Client: Which surface does this 63-residue minibinder cover? Its target is a CGNR zinc finger domain-containing protein from an unclassified Streptomyces.

Target: MLVARDISRPRLDESEAKDIWNWSRRLAPCFGPQDTTRRCETINALLADASSRPYISQHGGRAPHLHYSFPGAGPAAHIRAVTAAGLAYVVCFAAPERLGRCARAYCGLAFVDTSRNGRRAYCSVRCANNDAVARHREQRRRTTA

Starting binder: DDDDDIEELIEAAKKGDGEESFAIFAFALAALLERLERKGLTSPEDRFKYVEAIVKALSKIDN

The two are predicted to dock like this:
């Protein structure tokens, strides 16, 4: 029997899926308006748990660079390393407020603001449109009542 | 739908720098989890199914 895509590349089992799910719960608090010191403390805790031993790699170009997980790491370990590093990158090299939460009242989903001006308030155009409609109805209700 | 929005963000991440792409994956994972919890899709089978989908999407971008 031939297995064209076997388990050697991704070794996701129920235990790793549970670990990734639980890790996602730890990512969520990093998003939204908050004290920058508190956000950094949260991200530092993620970095500590995700990557305990960065090392210098000379992969690709000639310039050395940091590598956050060893090549044989399972899916959960890899996801922990890359997600923690990504959040740290935004805080250090972009802007902490780009780690946002949707301003729509019942949405509140996490998102990364990739807009040019850094002022995106909604996770999607759909949520922006829905909130505009809700505010229009609320304004009309106040003015007629 | 919402899956289309996530796929569009993953496509945009393919053009970003390494760590910037990682931040997009972090939000995609957090947002997906929160959406699934709001829908009550939190059984062990749901957890495996949706985590597997995210891992496969992320591995296509991972060098």

Consultant: It covers a largely hydrophobic face of helices and neighboring strands. The binder's second helix lies across target Trp21, Leu27, Phe31, Val82 and Leu87, while its third meets target Leu12, Ala17, Ile20 and Ile79. All structures and binding effects here are computed predictions, not laboratory measurements. Each mutant is compared with the reference, the best design so far.

Client: How does Ile24Asp alter the interaction?

Consultant: The predicted interaction is diminished. Binder Ile24, in the second helix, only grazes target Val112 and Thr114, and the mutant has no reliable placement. Replacing a hydrophobic side chain with a charged one may disturb the binder's own packing.

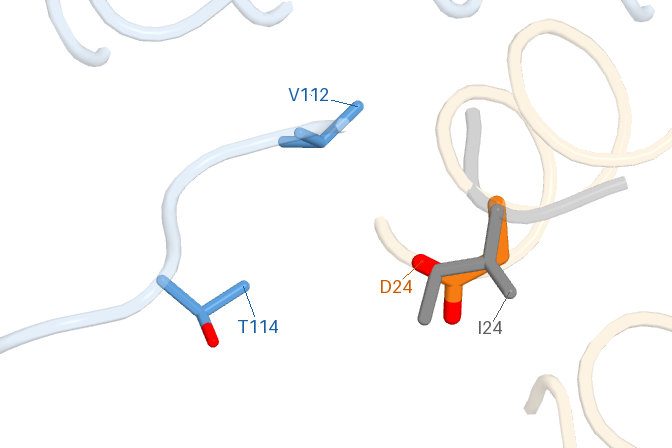
Ile24Asp beside target Val112 and Thr114, with the old side chain gray, the new one orange and target residues blue. These views use one predicted model apiece and draw its polar contacts as dashes; the description keeps to bonds found in a majority of the models.

Client: Does Glu19Asp with Glu34Met sacrifice binding strength?

Consultant: Yes, predicted strength falls. In the reference's second helix, Glu19 rests against target Tyr89 and Glu34 forms a salt bridge with target Arg101. Methionine cannot make that bridge, a possible cause, but the mutant's position is uncertain and neither substitution is isolated.

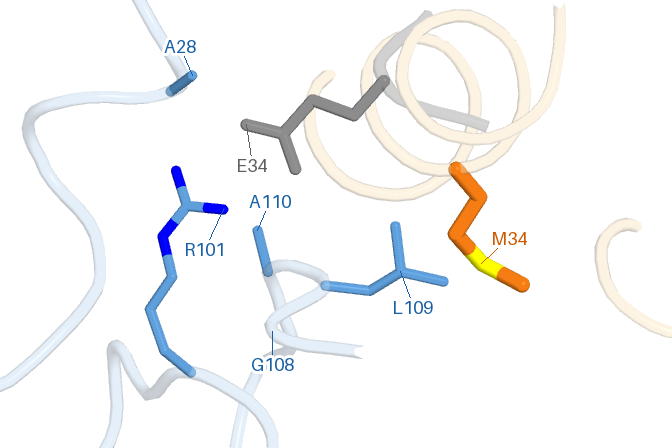
Glu34Met, laid onto the reference pose, near target Ala28, Arg101 and Leu109.

Client: What would you expect from Asp5Asn, Glu34Gln and Glu37Asp?

Consultant: Probably weaker binding. Binder Asp5, in the first helix, has no stable contact here, but Glu34 and Glu37 pair with target Arg101 and Arg25. Neutralizing one acid and shortening the other could compromise those bridges, though no dependable pose emerges to confirm it.

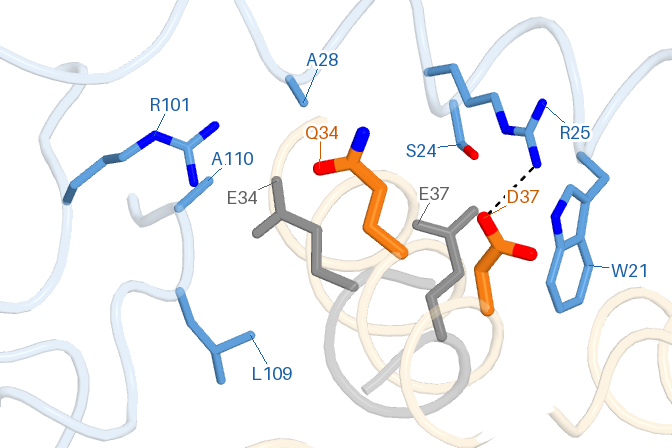
Glu34Gln and Glu37Asp near target Trp21, Arg25 and Arg101.

Client: Is Ala30Val with Leu33Arg better, worse or a tie?

Consultant: Better, as predicted binding goes, and this becomes the reference. In the second helix, Val30 settles against target Leu27, Ala28 and Ala110, which alanine only brushes. Arg33 keeps leucine's contacts with target Trp21 and Ser24, hydrogen-bonds to Ser24, and meets target Arg25 despite their like charges. Fuller packing or the new bond could account for the gain.

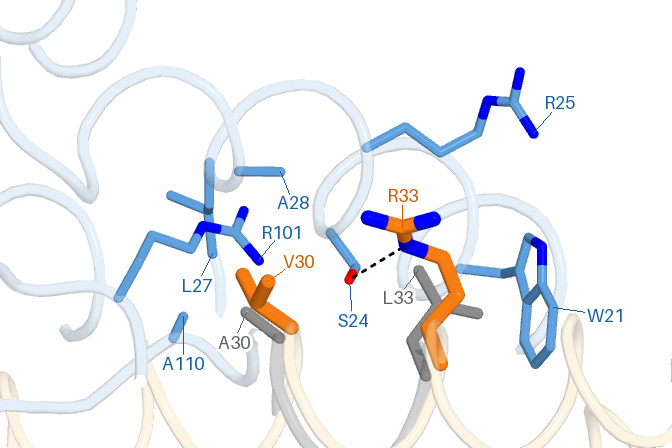
Ala30Val and Leu33Arg among target Trp21, Ser24, Leu27 and Ala110.

Client: What's the verdict on Glu34Pro, Phe48Tyr and Ile54Arg?

Consultant: Unfavorable: far weaker predicted binding, with no trustworthy pose. In the reference's third helix, Phe48 contacts target Leu12 and Asp13, and Ile54 skims target Ile79. Proline cannot retain the bridge to target Arg101 and may distort the second helix, while arginine brings charge to a hydrophobic spot. Their shares of the loss are unknown.

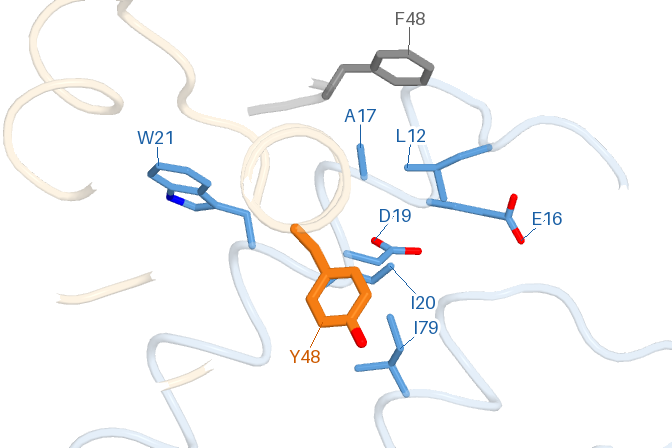
Phe48Tyr, laid onto the reference pose, near target Leu12, Ala17 and Ile20.

Client: Should Leu29Ala with Phe48Glu be avoided?

Consultant: Not necessarily; the prediction is neutral, and the reference stays. Ala29, in the second helix, loses leucine's packing against target Ser24 but keeps the backbone hydrogen bond. Binder Glu48 only skims target Leu12 and Ala17. Neither large side chain seems essential.

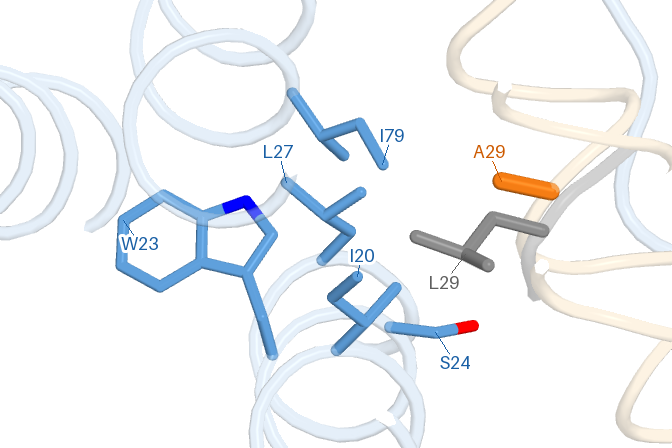
Leu29Ala near target Ile20, Ser24 and Leu27.

Client: How do Asp5Gln and Leu29Gly alter the interaction?

Consultant: The modelled interaction is diminished. Gln5 loses the salt bridge that Asp5 makes with target Arg126 in this reference, and Gly29 loses its hold on target Ser24. Since alanine is tolerated at 29, glycine's flexibility may loosen the helix, but the missing bridge could also matter.

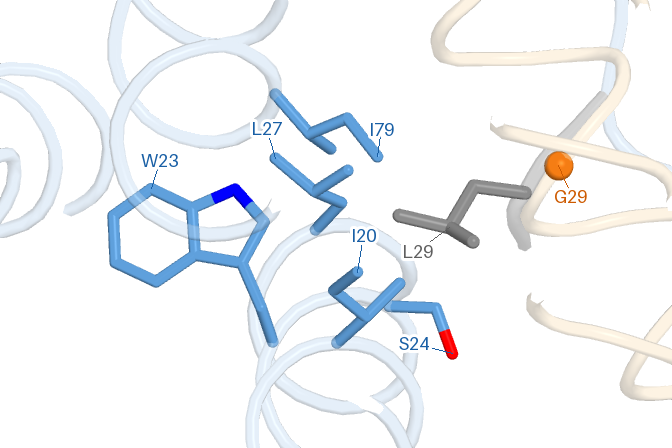
Leu29Gly near target Ile20, Ser24 and Leu27.

Client: Does Val55Tyr sacrifice strength?

Consultant: No, predicted strength is preserved. This third-helix position keeps target Leu12 and Pro75, and the ring also reaches target Arg9 and Pro10. The wider contact brings no clear benefit, so valine stays.

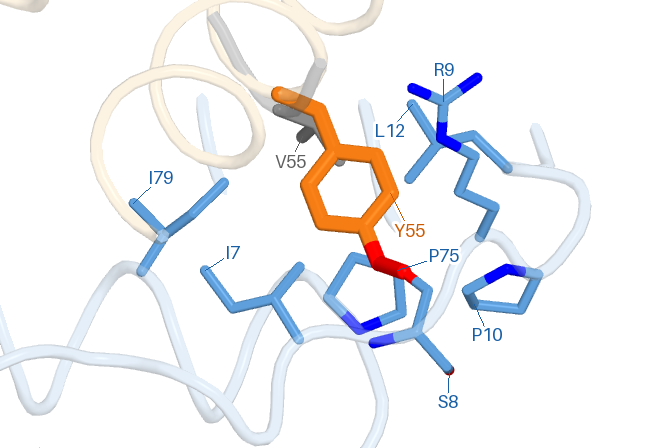
Val55Tyr beside target Arg9, Pro10, Leu12 and Pro75.

Client: What would you expect Glu52Asn to do to binding?

Consultant: Probably strengthen it, and on that prediction it joins the reference. Glu52, in the third helix, hardly reaches target Leu12. Asn52 lies against target Pro10 and Leu12 and hydrogen-bonds to the backbone of Arg11 and Leu12. Its amide can donate hydrogen bonds as well as accept them, which plausibly suits this exposed loop.

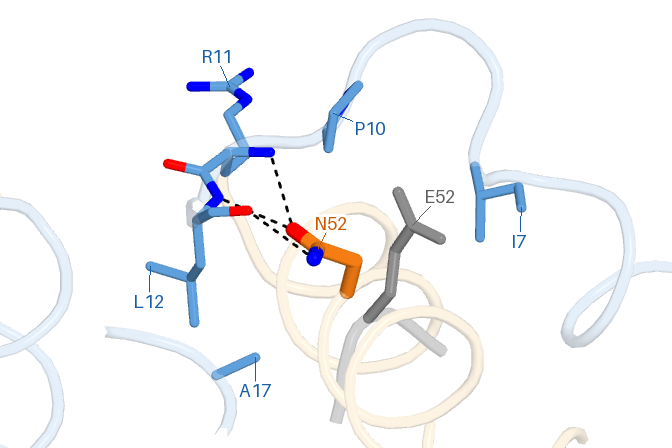
Glu52Asn beside target Pro10, Arg11 and Leu12.

Client: How would you tag Glu19Asp, Arg47Asp and Ser59Asp: better, worse or tie?

Consultant: Worse, by a large predicted margin. Binder Asp19 retains target Tyr68 and Tyr89. In the third helix, Asp47 keeps target Trp21 but loses Lys18, and position 59 still only grazes target Arg11. Binder Thr42 also leaves Trp21. These modest changes don't explain so large a drop; added negative charge might contribute.

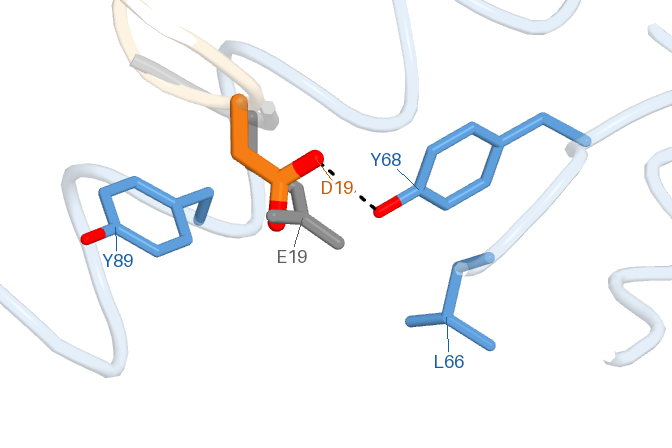
Glu19Asp beside target Tyr68 and Tyr89.

Client: What's the verdict on Leu29Tyr, Val30Leu and Lys49Tyr?

Consultant: Indifferent: no real predicted change, so none is kept. Tyr29 hydrogen-bonds to the backbone of target Ile20 and Ser24 and packs more widely, Leu30 keeps valine's partners, and third-helix Tyr49 loses lysine's contact with target Ile7. The pose shifts and binder Glu37 loses its bridge to target Arg25, so gains and losses may cancel.

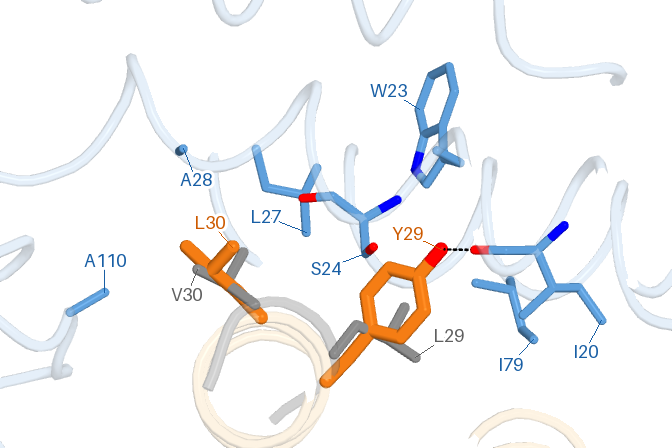
Val30Leu and Leu29Tyr among target Ile20, Ser24, Leu27 and Ala110.

Client: Should Tyr50Phe be avoided?

Consultant: Yes, predicted binding drops. Tyr50, in the third helix, has no persistent target contact in this reference, whereas phenylalanine meets target Trp21. The contacts don't explain the loss, though it suggests a role for the hydroxyl.

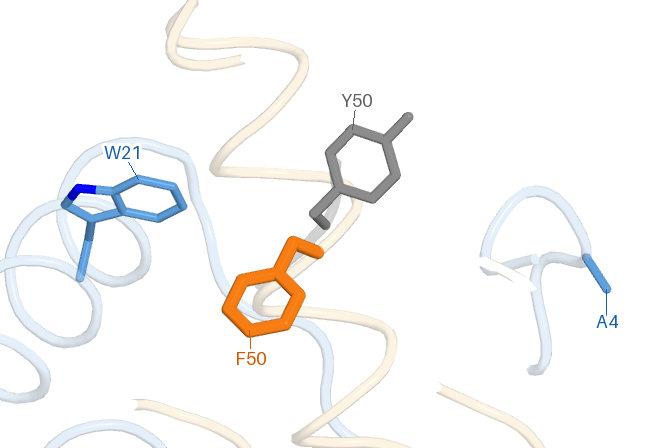
Tyr50Phe near target Ala4 and Trp21.

Client: How do Asp1Gly and Ala26Met alter the interaction?

Consultant: The computed interaction is diminished. Binder position 1 makes no lasting contact either way. Met26, in the second helix, keeps alanine's partners, target Thr83 and Leu87, but binder Phe25 loses target Ile79 and Asn52 loses its bond to target Leu12. Extra bulk may nudge the binder aside, though Ala26Met is not isolated.

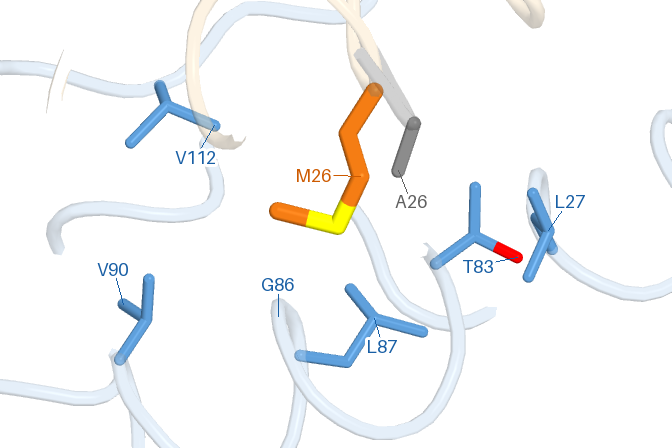
Ala26Met among target Thr83, Gly86 and Leu87.

Client: Do Phe27Met, Val51Ala and Lys56Glu sacrifice strength?

Consultant: No, predicted strength improves, and all three enter the reference. Second-helix Met27 keeps target Phe31, Phe111 and Val112 but loses Ala110. In the third helix, Ala51 keeps target Ala17 and Ile20 but loses Trp21. Glu56 gives up lysine's contacts, including a backbone bond to target Arg9, but also ends the like-charge encounter with that arginine. Less repulsion or an easier fit may help; no single substitution can be credited.

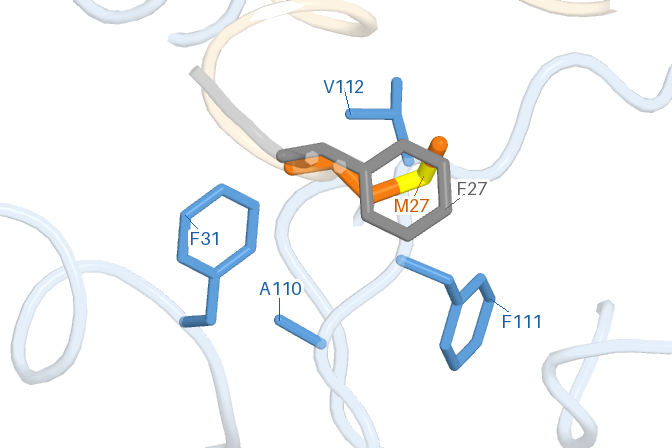
Phe27Met beside target Phe31, Ala110, Phe111 and Val112.

Client: What would you expect Asp62Asn to do?

Consultant: Probably nothing, so aspartate stays. Near the binder's end, either side chain hydrogen-bonds to target His78 in the model, suggesting the charge is dispensable.

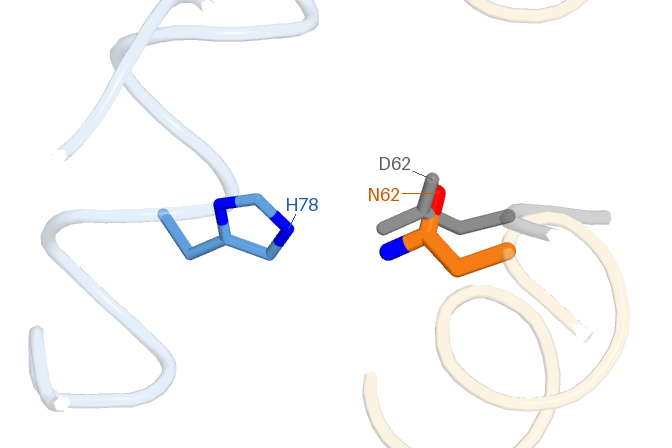
Asp62Asn beside target His78.

Client: Is Phe22Met better, worse or a tie?

Consultant: A predicted tie, leaving the reference unchanged. In the second helix, methionine retains target Tyr68 and Val82 and adds Ala85. Hydrophobic coverage seems sufficient without a ring.

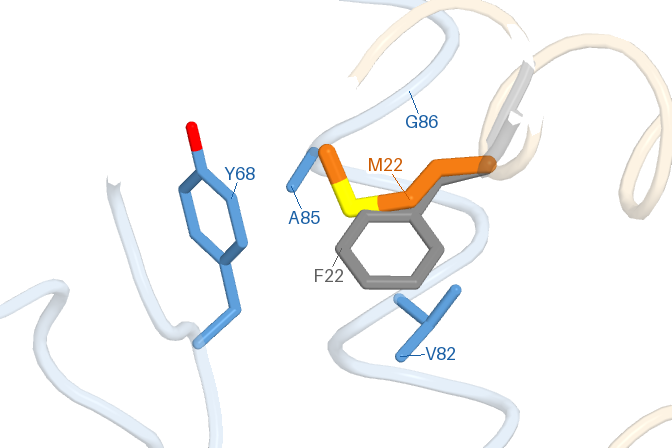
Phe22Met beside target Tyr68, Val82 and Ala85.

Client: What's the verdict on Ile6Leu?

Consultant: Indifferent: no real change is expected, and isoleucine stays. Neither side chain at this first-helix position engages the target steadily.

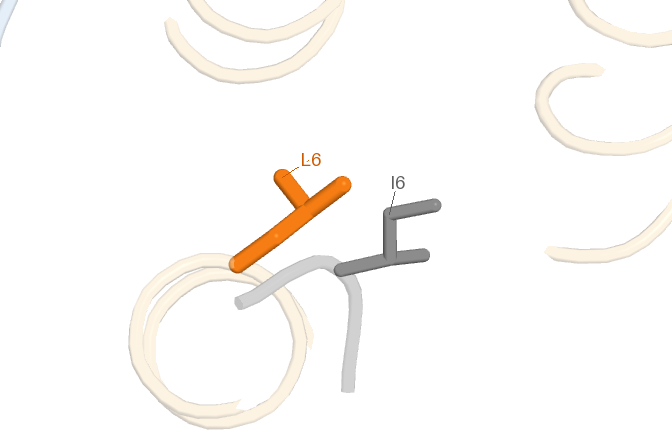
Ile6Leu, with no target residue close enough to be drawn.

Client: Should Phe25Met, Arg38Lys and Phe48Leu be avoided?

Consultant: Not necessarily; together they are predicted to be neutral, and are not carried forward. In the second helix, Met25 only brushes target Thr83, where phenylalanine covers Val82 and Thr83, and Lys38 preserves the bond to target Cys107's backbone. Binder Leu48 trades target Leu12 for Ala17. Broadly similar chemistry may explain the tolerance.

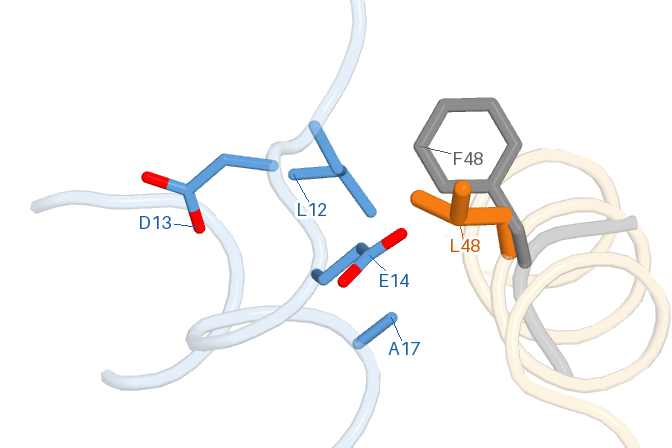
Phe48Leu near target Leu12 and Ala17.

Client: Which design is best overall?

Consultant: The one carrying Phe27Met, Ala30Val, Leu33Arg, Val51Ala, Glu52Asn and Lys56Glu. Its predicted binding is far better than the starting design's, and its interface is modelled with confidence.

Final binder: DDDDDIEELIEAAKKGDGEESFAIFAMALVALRERLERKGLTSPEDRFKYANAIVEALSKIDN

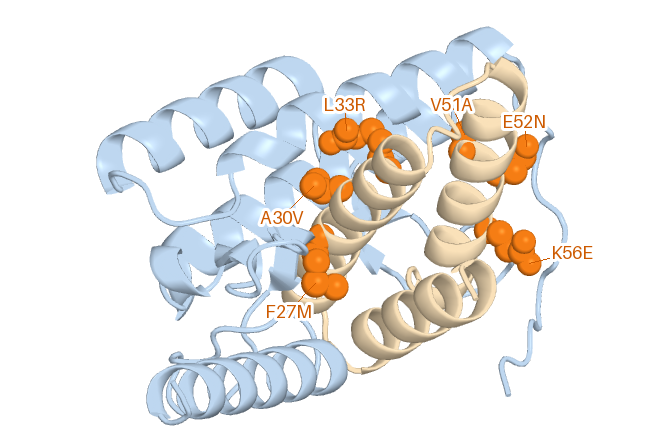
The final complex, with the target pale blue, the binder pale orange and side chains that differ from the start as orange spheres.

Client: So what does this target want from a binder?

Consultant: The predictions favor a hydrophobic second helix with side chains sized to the surface. That means phenylalanine or methionine at 22, alanines at 23 and 26 against target Gly86, Thr83 and Leu87, methionine at 27 by target Phe31, and valine or perhaps leucine at 30 by target Leu27. From the third helix, Ala51, Ile54, Val55 and Leu58 extend the nonpolar cover.

Around that core they favor polar partners: binder Arg33 for target Ser24, Glu34 for target Arg101, Asp5 for target Arg126, and arginine or lysine at 38 for target Cys107's backbone. Single substitutions support Asn52, although its loop contacts do not persist in the final model, and Tyr50, which there meets target Trp21 and hydrogen-bonds to Ser24. Binder positions 29, 48, 55 and 62 allow some variety.

The predictions disfavor aspartate at 24 and phenylalanine at 50. With less certainty, because the substitutions come in groups, they also disfavor replacing Glu34, putting proline or glycine within the second helix, enlarging Ala26, and combining aspartates at 19, 47 and 59. Extra contact alone does not reliably improve predicted binding.